Q: The target is Protein yippee-like, from Bilateria: MGRLFLEHLGGTRLFSCTNCDVFLTNRSELVSTRFTGATGRAFLFNKVVNLDFGEVQDRIMLTGRHMVRDVSCKKCKVKLGWMYEFATDESQRYKEGRVILERALITESEGFPENVVKNQETDTSPAVSSH

The starting nanobody, numbered sequentially along its chain, is: QVQLQESGGGLVQAGSSLRLACAATGSTFSEYNMGWYRQAPGKQRGMVAIILTLGFTNYADSVKGRFTISRDNAKNTVYLQMNSLKPEDTATYYCHASDIESIDPSYKRPEYWGQGTQVTVSS

Modelled complex:
Amino acid sequence: MGRLFLEHLGGTRLFSCTNCDVFLTNRSELVSTRFTGATGRAFLFNKVVNLDFGEVQDRIMLTGRHMVRDVSCKKCKVKLGWMYEFATDESQRYKEGRVILERALITESEGFPENVVKNQETDTSPAVSSH
Amino acid sequence: QVQLQESGGGLVQAGSSLRLACAATGSTFSEYNMGWYRQAPGKQRGMVAIILTLGFTNYADSVKGRFTISRDNAKNTVYLQMNSLKPEDTATYYCHASDIESIDPSYKRPEYWGQGTQVTVSS
Repeated sequence: MGRLFLEHLGGTRLFSCTNCDVFLTNRSELVSTRFTGATGRAFLFNKVVNLDFGEVQDRIMLTGRHMVRDVSCKKCKVKLGWMYEFATDESQRYKEGRVILERALITESEGFPENVVKNQETDTSPAVSSH
Repeated sequence: QVQLQESGGGLVQAGSSLRLACAATGSTFSEYNMGWYRQAPGKQRGMVAIILTLGFTNYADSVKGRFTISRDNAKNTVYLQMNSLKPEDTATYYCHASDIESIDPSYKRPEYWGQGTQVTVSS
């Protein structure tokens, strides 16, 4: 079995993995752009698909203690950010279950397939289309 | 850099409504996450509601469904509409603004607080 089972949320203004073009999320899921990660600016999303999750890690941040999991692209395995599993402080609880994707590692496109110039289908994963 | 001024507090009867406003002066209001916190006598200051730069909101469980936070970037103002007030809502209400969050623990995240406005709810 060589085919991945990939999901799509629909919508317009899509975000995909910059390395392999797999669909991740759309702009309607964007909660905040006011984060930074290892590569610079990072975005918080309500829902992201086609990820693998790492082990739970304990992190001490300026906003308090958090537990997170690294997130990686399900297809190409590149680390893309992290997911908040738990936040100690009530003011930070809104992050729980939500995913950070680093801006440098994702590409925004319109609601067409993965890119305007359709690439060859070397991997028959689902086409990115939101109609 | 950002200065916050609350208004709209007062003494009201249980079941009444109030609308708090927090006017911000200084640059870049639209780049800050805003929030309302409250502190009752003998209690620690606690989150009431937050609103992020893109409009996402979150509420303390004790106020969910009764309070609504909103922001008007054109007026550099954040509001708290408080409906169905209870004596337990009596507190000093503080406006809060915060900047970008980093995973680097050495990064100092700017935060700004207003002076507070008193809300007293009598039974």

A: All structures and binding effects here are computed, and only experiments could confirm them.

Q: What does S106G do in the binder's CDR3 loop?

A: Ser106 has no consistent contact with the target, yet the variant is predicted to bind far worse. No reliable binding pose emerges. Contacts do not explain this; glycine may make the loop too flexible.

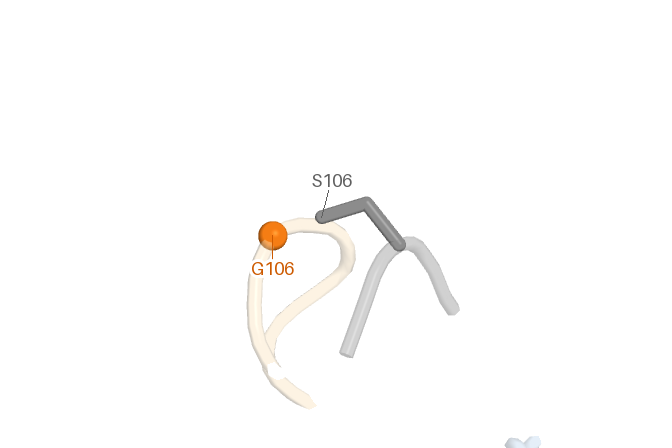
S106G, with no target residue near enough to draw; close-ups show old side chains in gray, new ones in orange and target residues in blue. The close-ups each come from a single predicted structure, whose polar contacts are dashed; the text follows the consensus of the predictions, so the two can differ.

Q: And L54Y, in CDR2?

A: Leu54 rests against the target's Leu30. With tyrosine, the design ranks far lower and has no dependable pose. The large ring may not fit where leucine does.

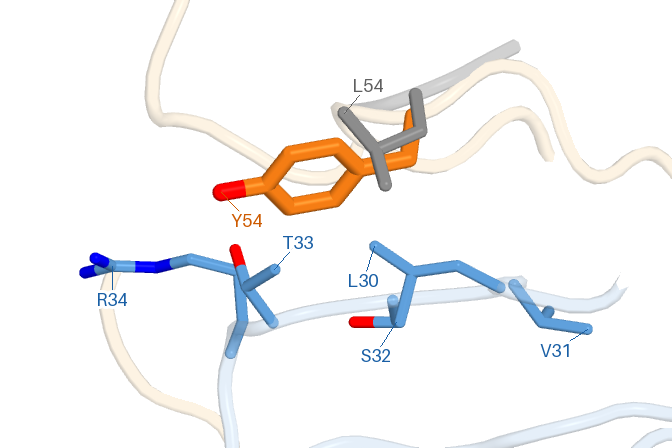
L54Y overlaid on the earlier pose, near target residues Leu30 to Arg34.

Q: How does Y107R fare?

A: Tyr107, in CDR3, only grazes the target's Leu62. Computed binding is about unchanged, so the starting design remains the incumbent, the best so far. Arginine brushes the target's Thr36 and Leu62, and binder Glu31 gains a salt bridge to target Arg34. This peripheral position seems to tolerate another large side chain.

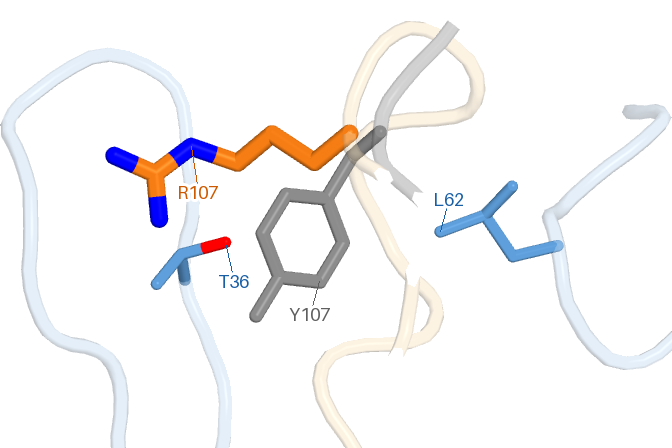
Y107R beside the target's Thr36 and Leu62.

Q: What about I50K with K108Y?

A: Ile50, in CDR2, lies against the target's Tyr94, while CDR3's Lys108 skims its Leu62. The pair is far inferior by the score, with no credible pose. A charge against the aromatic ring may be costly, but either substitution could be responsible.

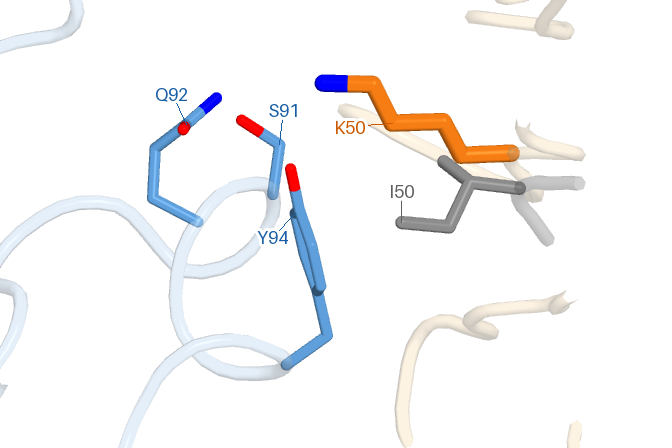
I50K near the target's Ser91, Gln92 and Tyr94.

Q: What happens with L52A?

A: Leu52, in CDR2, also leans on the target's Tyr94. Computed binding goes down sharply, and the pose becomes uncertain. Alanine is probably too short to maintain that hydrophobic contact.

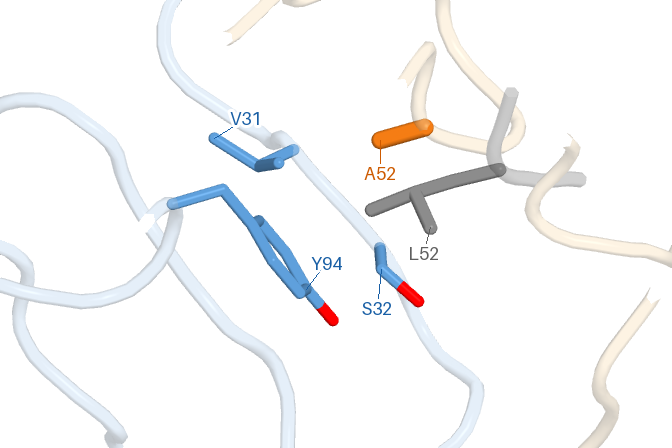
L52A with the target's Val31, Ser32 and Tyr94.

Q: And F56L?

A: Phe56, in CDR2, sits against the target's Val31, Tyr94 and Arg98. The variant ranks higher and becomes the incumbent. Leucine keeps those partners. Binder Leu54 now reaches target Val31, and binder Asn58 and Asp61 gain backbone-mediated hydrogen bonds with target Glu90, although framework Tyr37 loses target Ser91. The smaller hydrophobic side chain may let this face settle more snugly.

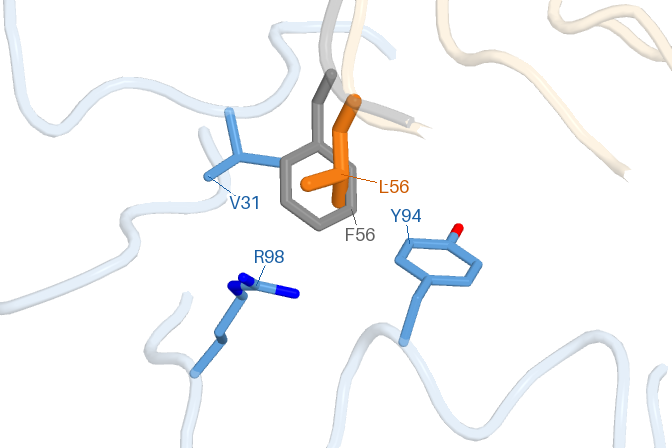
F56L among the target's Val31, Tyr94 and Arg98.

Q: What comes of I100T with K108E?

A: Ile100, in CDR3, nestles against the target's Arg34, Phe35, Thr36 and Arg41; Lys108 grazes its Leu62. The pair is predicted to bind worse than the incumbent. Thr100 trades the packing for a hydrogen bond to Arg34's backbone, and Glu108 makes no lasting contact. Binder Asp99 gains a backbone hydrogen bond with Arg34, but binder Ser102 loses its bond to Thr36. Lost packing may matter, though this trial cannot separate the substitutions.

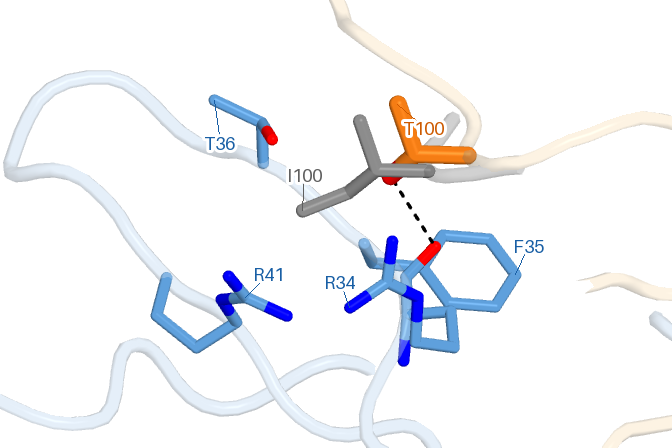
I100T with the target's Arg34, Phe35, Thr36 and Arg41.

Q: And I100V together with I103V?

A: Ile100 covers that same patch, and CDR3's Ile103 touches the target's Trp82. This design ranks far lower. Val100 retains only target Arg34, Val103 meets target Met61 and Trp82, and binder Ser102 again loses its bond to Thr36. Shortening both side chains probably leaves the surface underfilled.

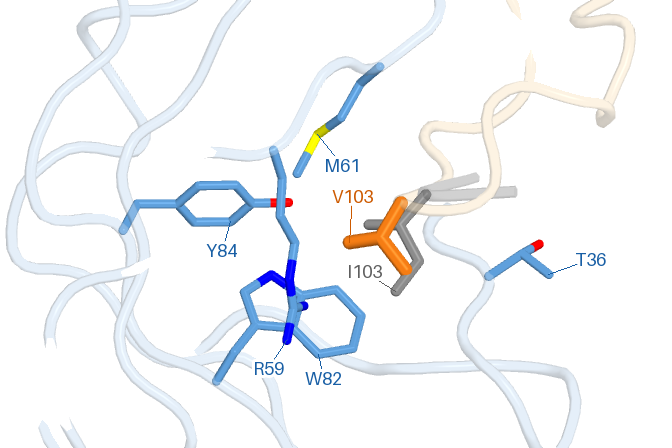
I103V near the target's Thr36, Arg59, Met61, Trp82 and Tyr84.

Q: How about L54N with D99K?

A: Leu54 contacts the target's Leu30 and Val31, and CDR3's Asp99 forms a salt bridge with its Arg34. Computed binding goes far down, leaving no trustworthy pose. Asparagine is polar for a hydrophobic patch, and lysine could repel Arg34; either might account for it.

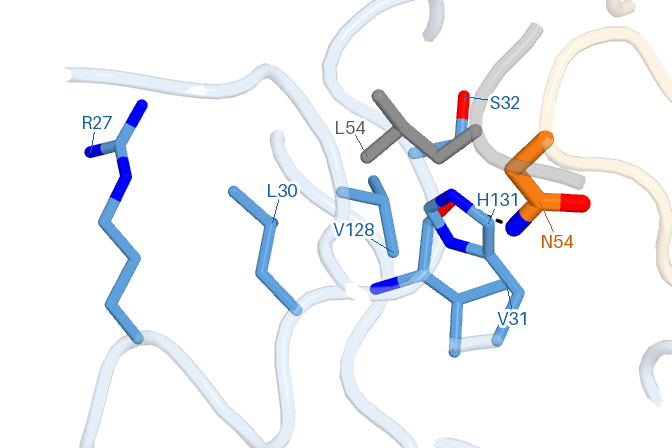
L54N near target residues including Arg27, Leu30, Val31 and Ser32.

Q: What does I100T do alone?

A: Ile100 lies across the target's Arg34 to Thr36 stretch and Arg41. The variant is inferior by the score. Threonine again bonds to Arg34's backbone, while the packing and binder Ser102's bond to Thr36 disappear. So I100T causes a decline without K108E, and the new hydrogen bond apparently cannot repay those losses.

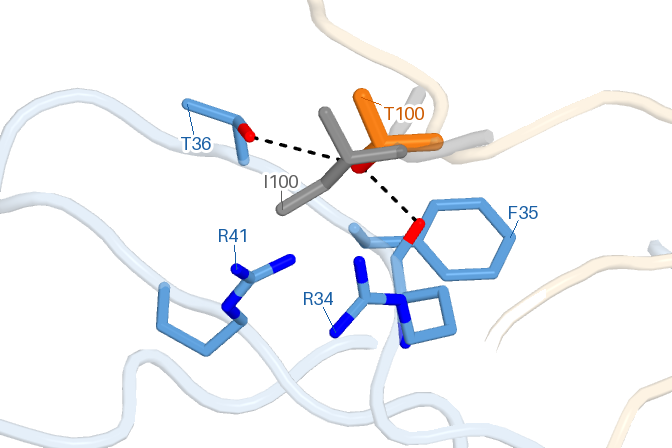
I100T alone, beside the target's Arg34, Phe35, Thr36 and Arg41.

Q: And L52D with L54V?

A: Leu52 meets the target's Tyr94, and Leu54 its Leu30 and Val31. The pair is predicted to bind far worse, without a convincing pose. Aspartate puts charge at a hydrophobic contact and valine has less reach, but their shares of the effect are unknown.

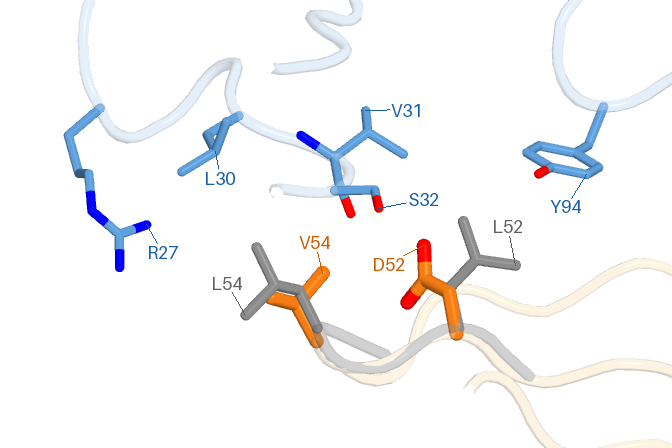
L52D and L54V overlaid on the earlier pose, near the target's Arg27, Leu30, Val31, Ser32 and Tyr94.

Q: What about L56P with K108I?

A: Leu56 touches the target's Val31, Tyr94 and Arg98, while Lys108 brushes its Leu62. The design ranks far lower, and its placement is unreliable. Proline could distort CDR2, though K108I may contribute too.

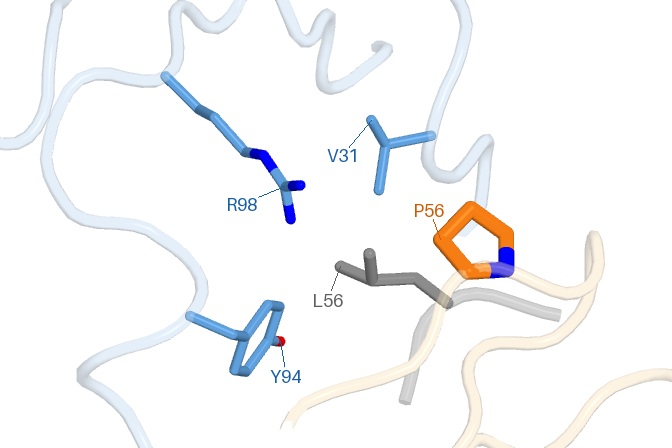
L56P with the target's Val31, Tyr94 and Arg98.

Q: How does S102D fare?

A: Ser102, in CDR3, hydrogen-bonds to the target's Thr36. Computed binding goes down steeply, and no clear pose is found. A larger, charged group may not fit this spot, especially next to the binder's own Glu101.

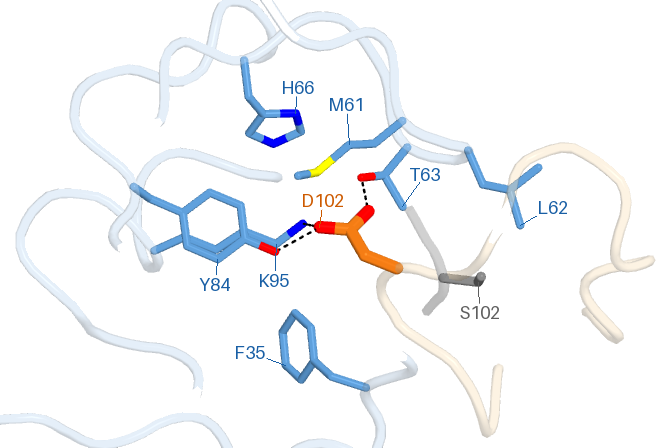
S102D near target residues including Phe35, Met61, Leu62, Thr63 and Lys95.

Q: And E31S, in CDR1?

A: Glu31 has a backbone hydrogen bond with the target's Arg34. The variant is inferior by the score. Serine keeps only a glancing contact with Arg34, so glutamate's negative charge may help hold that arginine close.

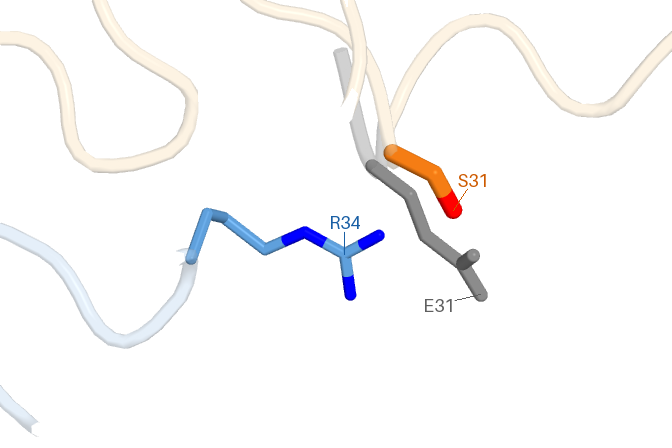
E31S beside the target's Arg34.

Q: What happens with Y107G?

A: Tyr107 lightly touches the target's Leu62. The design is predicted to bind worse. Glycine still grazes Leu62, binder Ser102 gains packing and a backbone hydrogen bond there, and binder Asp99 gains a backbone bond with target Arg34. Those gains do not explain the decline. Since arginine is tolerated, glycine's flexibility may be the cost.

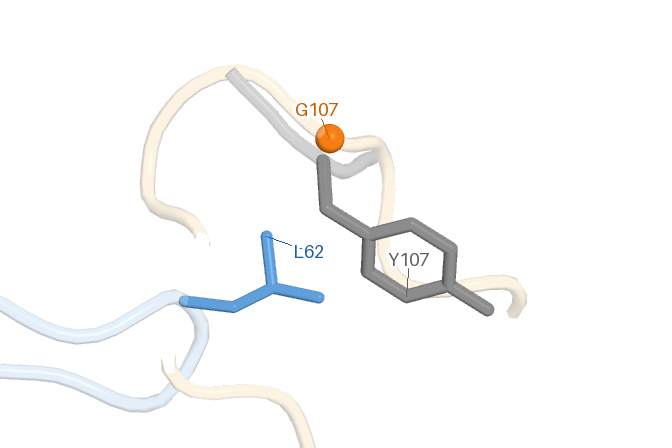
Y107G beside the target's Leu62.

Q: And I100M?

A: Ile100 rests on the target's Arg34, Phe35, Thr36 and Arg41. Computed binding goes up, and I100M joins F56L in the incumbent. Methionine keeps the same partners, and binder Ile103 gains contact with target Arg59. A long, flexible hydrophobic chain probably follows this surface better than isoleucine or the shorter threonine and valine.

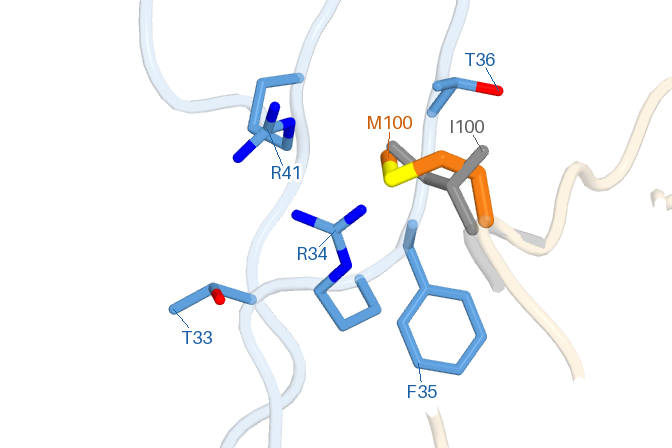
I100M with the target's Thr33 to Thr36 and Arg41.

Q: What about N58S with D99N?

A: Asn58, in CDR2, bonds to the backbone of the target's Glu90 and lies against its Tyr94; Asp99 has the salt bridge to its Arg34. The pair is superior by the score, and both substitutions enter the incumbent. Ser58 merely brushes Tyr94, Asn99 hydrogen-bonds to Arg34, and binder Pro105 gains contact with target Met61. These contacts do not clearly explain the gain, and neither substitution can be credited alone.

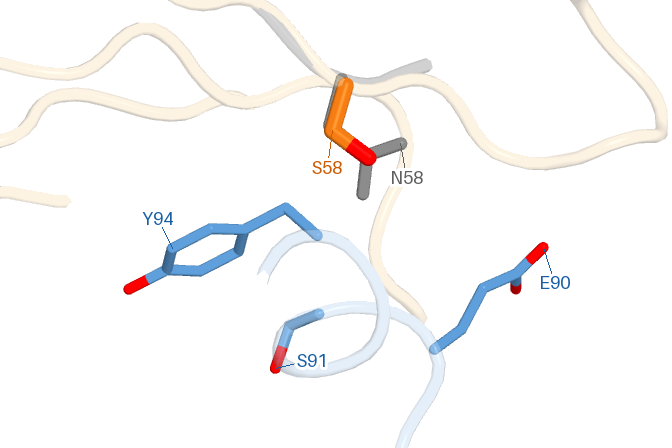
N58S near the target's Glu90, Ser91 and Tyr94.

Q: And L54I?

A: Leu54 sits against the target's Leu30 and Val31. The variant ranks far lower and lacks a dependable pose. Isoleucine matches leucine in size but branches closer to the backbone, which suggests that shape matters here as well as hydrophobicity.

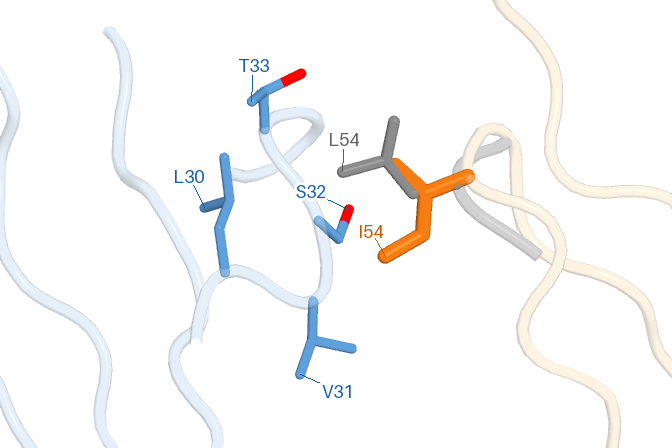
L54I near the target's Leu30 to Thr33.

Q: Which design is best overall?

A: The incumbent with F56L, N58S, D99N and I100M, which has a confidently modelled interface and is predicted to bind far better than the start: QVQLQESGGGLVQAGSSLRLACAATGSTFSEYNMGWYRQAPGKQRGMVAIILTLGLTSYADSVKGRFTISRDNAKNTVYLQMNSLKPEDTATYYCHASNMESIDPSYKRPEYWGQGTQVTVSS

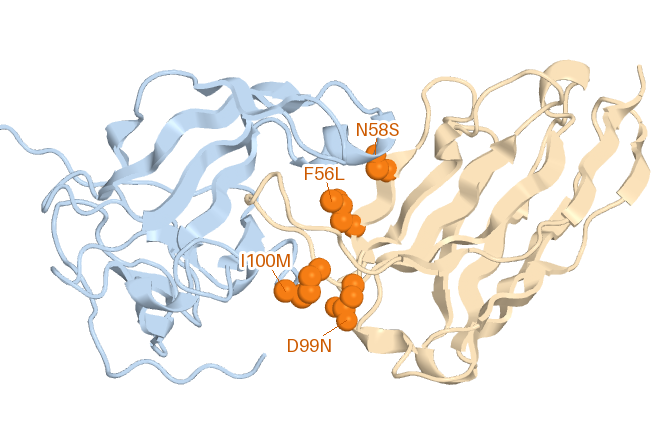
The final complex, with the target pale blue, the binder pale orange and side chains that differ from the start as orange spheres.

Q: What does this target want from a binder?

A: The predictions favor aliphatic side chains in CDR2, facing the target's Leu30, Val31, Tyr94 and Arg98: Ile50 and leucines at 52, 54 and 56. Leucine ranks above phenylalanine at 56, and every variant replacing Leu54 ranks far lower.

In CDR3, they favor a long hydrophobic residue such as Met100 against the target's Arg34, Phe35 and Arg41, and the small, neutral Ser102 bonding to its Thr36. Binder Glu101, never varied, pairs with the target's backbone at Arg34 and Thr36 and forms a salt bridge with its Lys95, while binder Ile103 contacts its Trp82. Glu31 and Asn99 give target Arg34 hydrogen-bond partners; a salt bridge from 99 appears dispensable, at least alongside Ser58.

The predictions disfavor shortening binder positions 52 or 100, aspartate at 102, and glycine at 106 or 107, even though those two positions have little contact with the target. Charge or proline on the hydrophobic CDR2 face also looks unfavorable, though that evidence comes only from paired substitutions.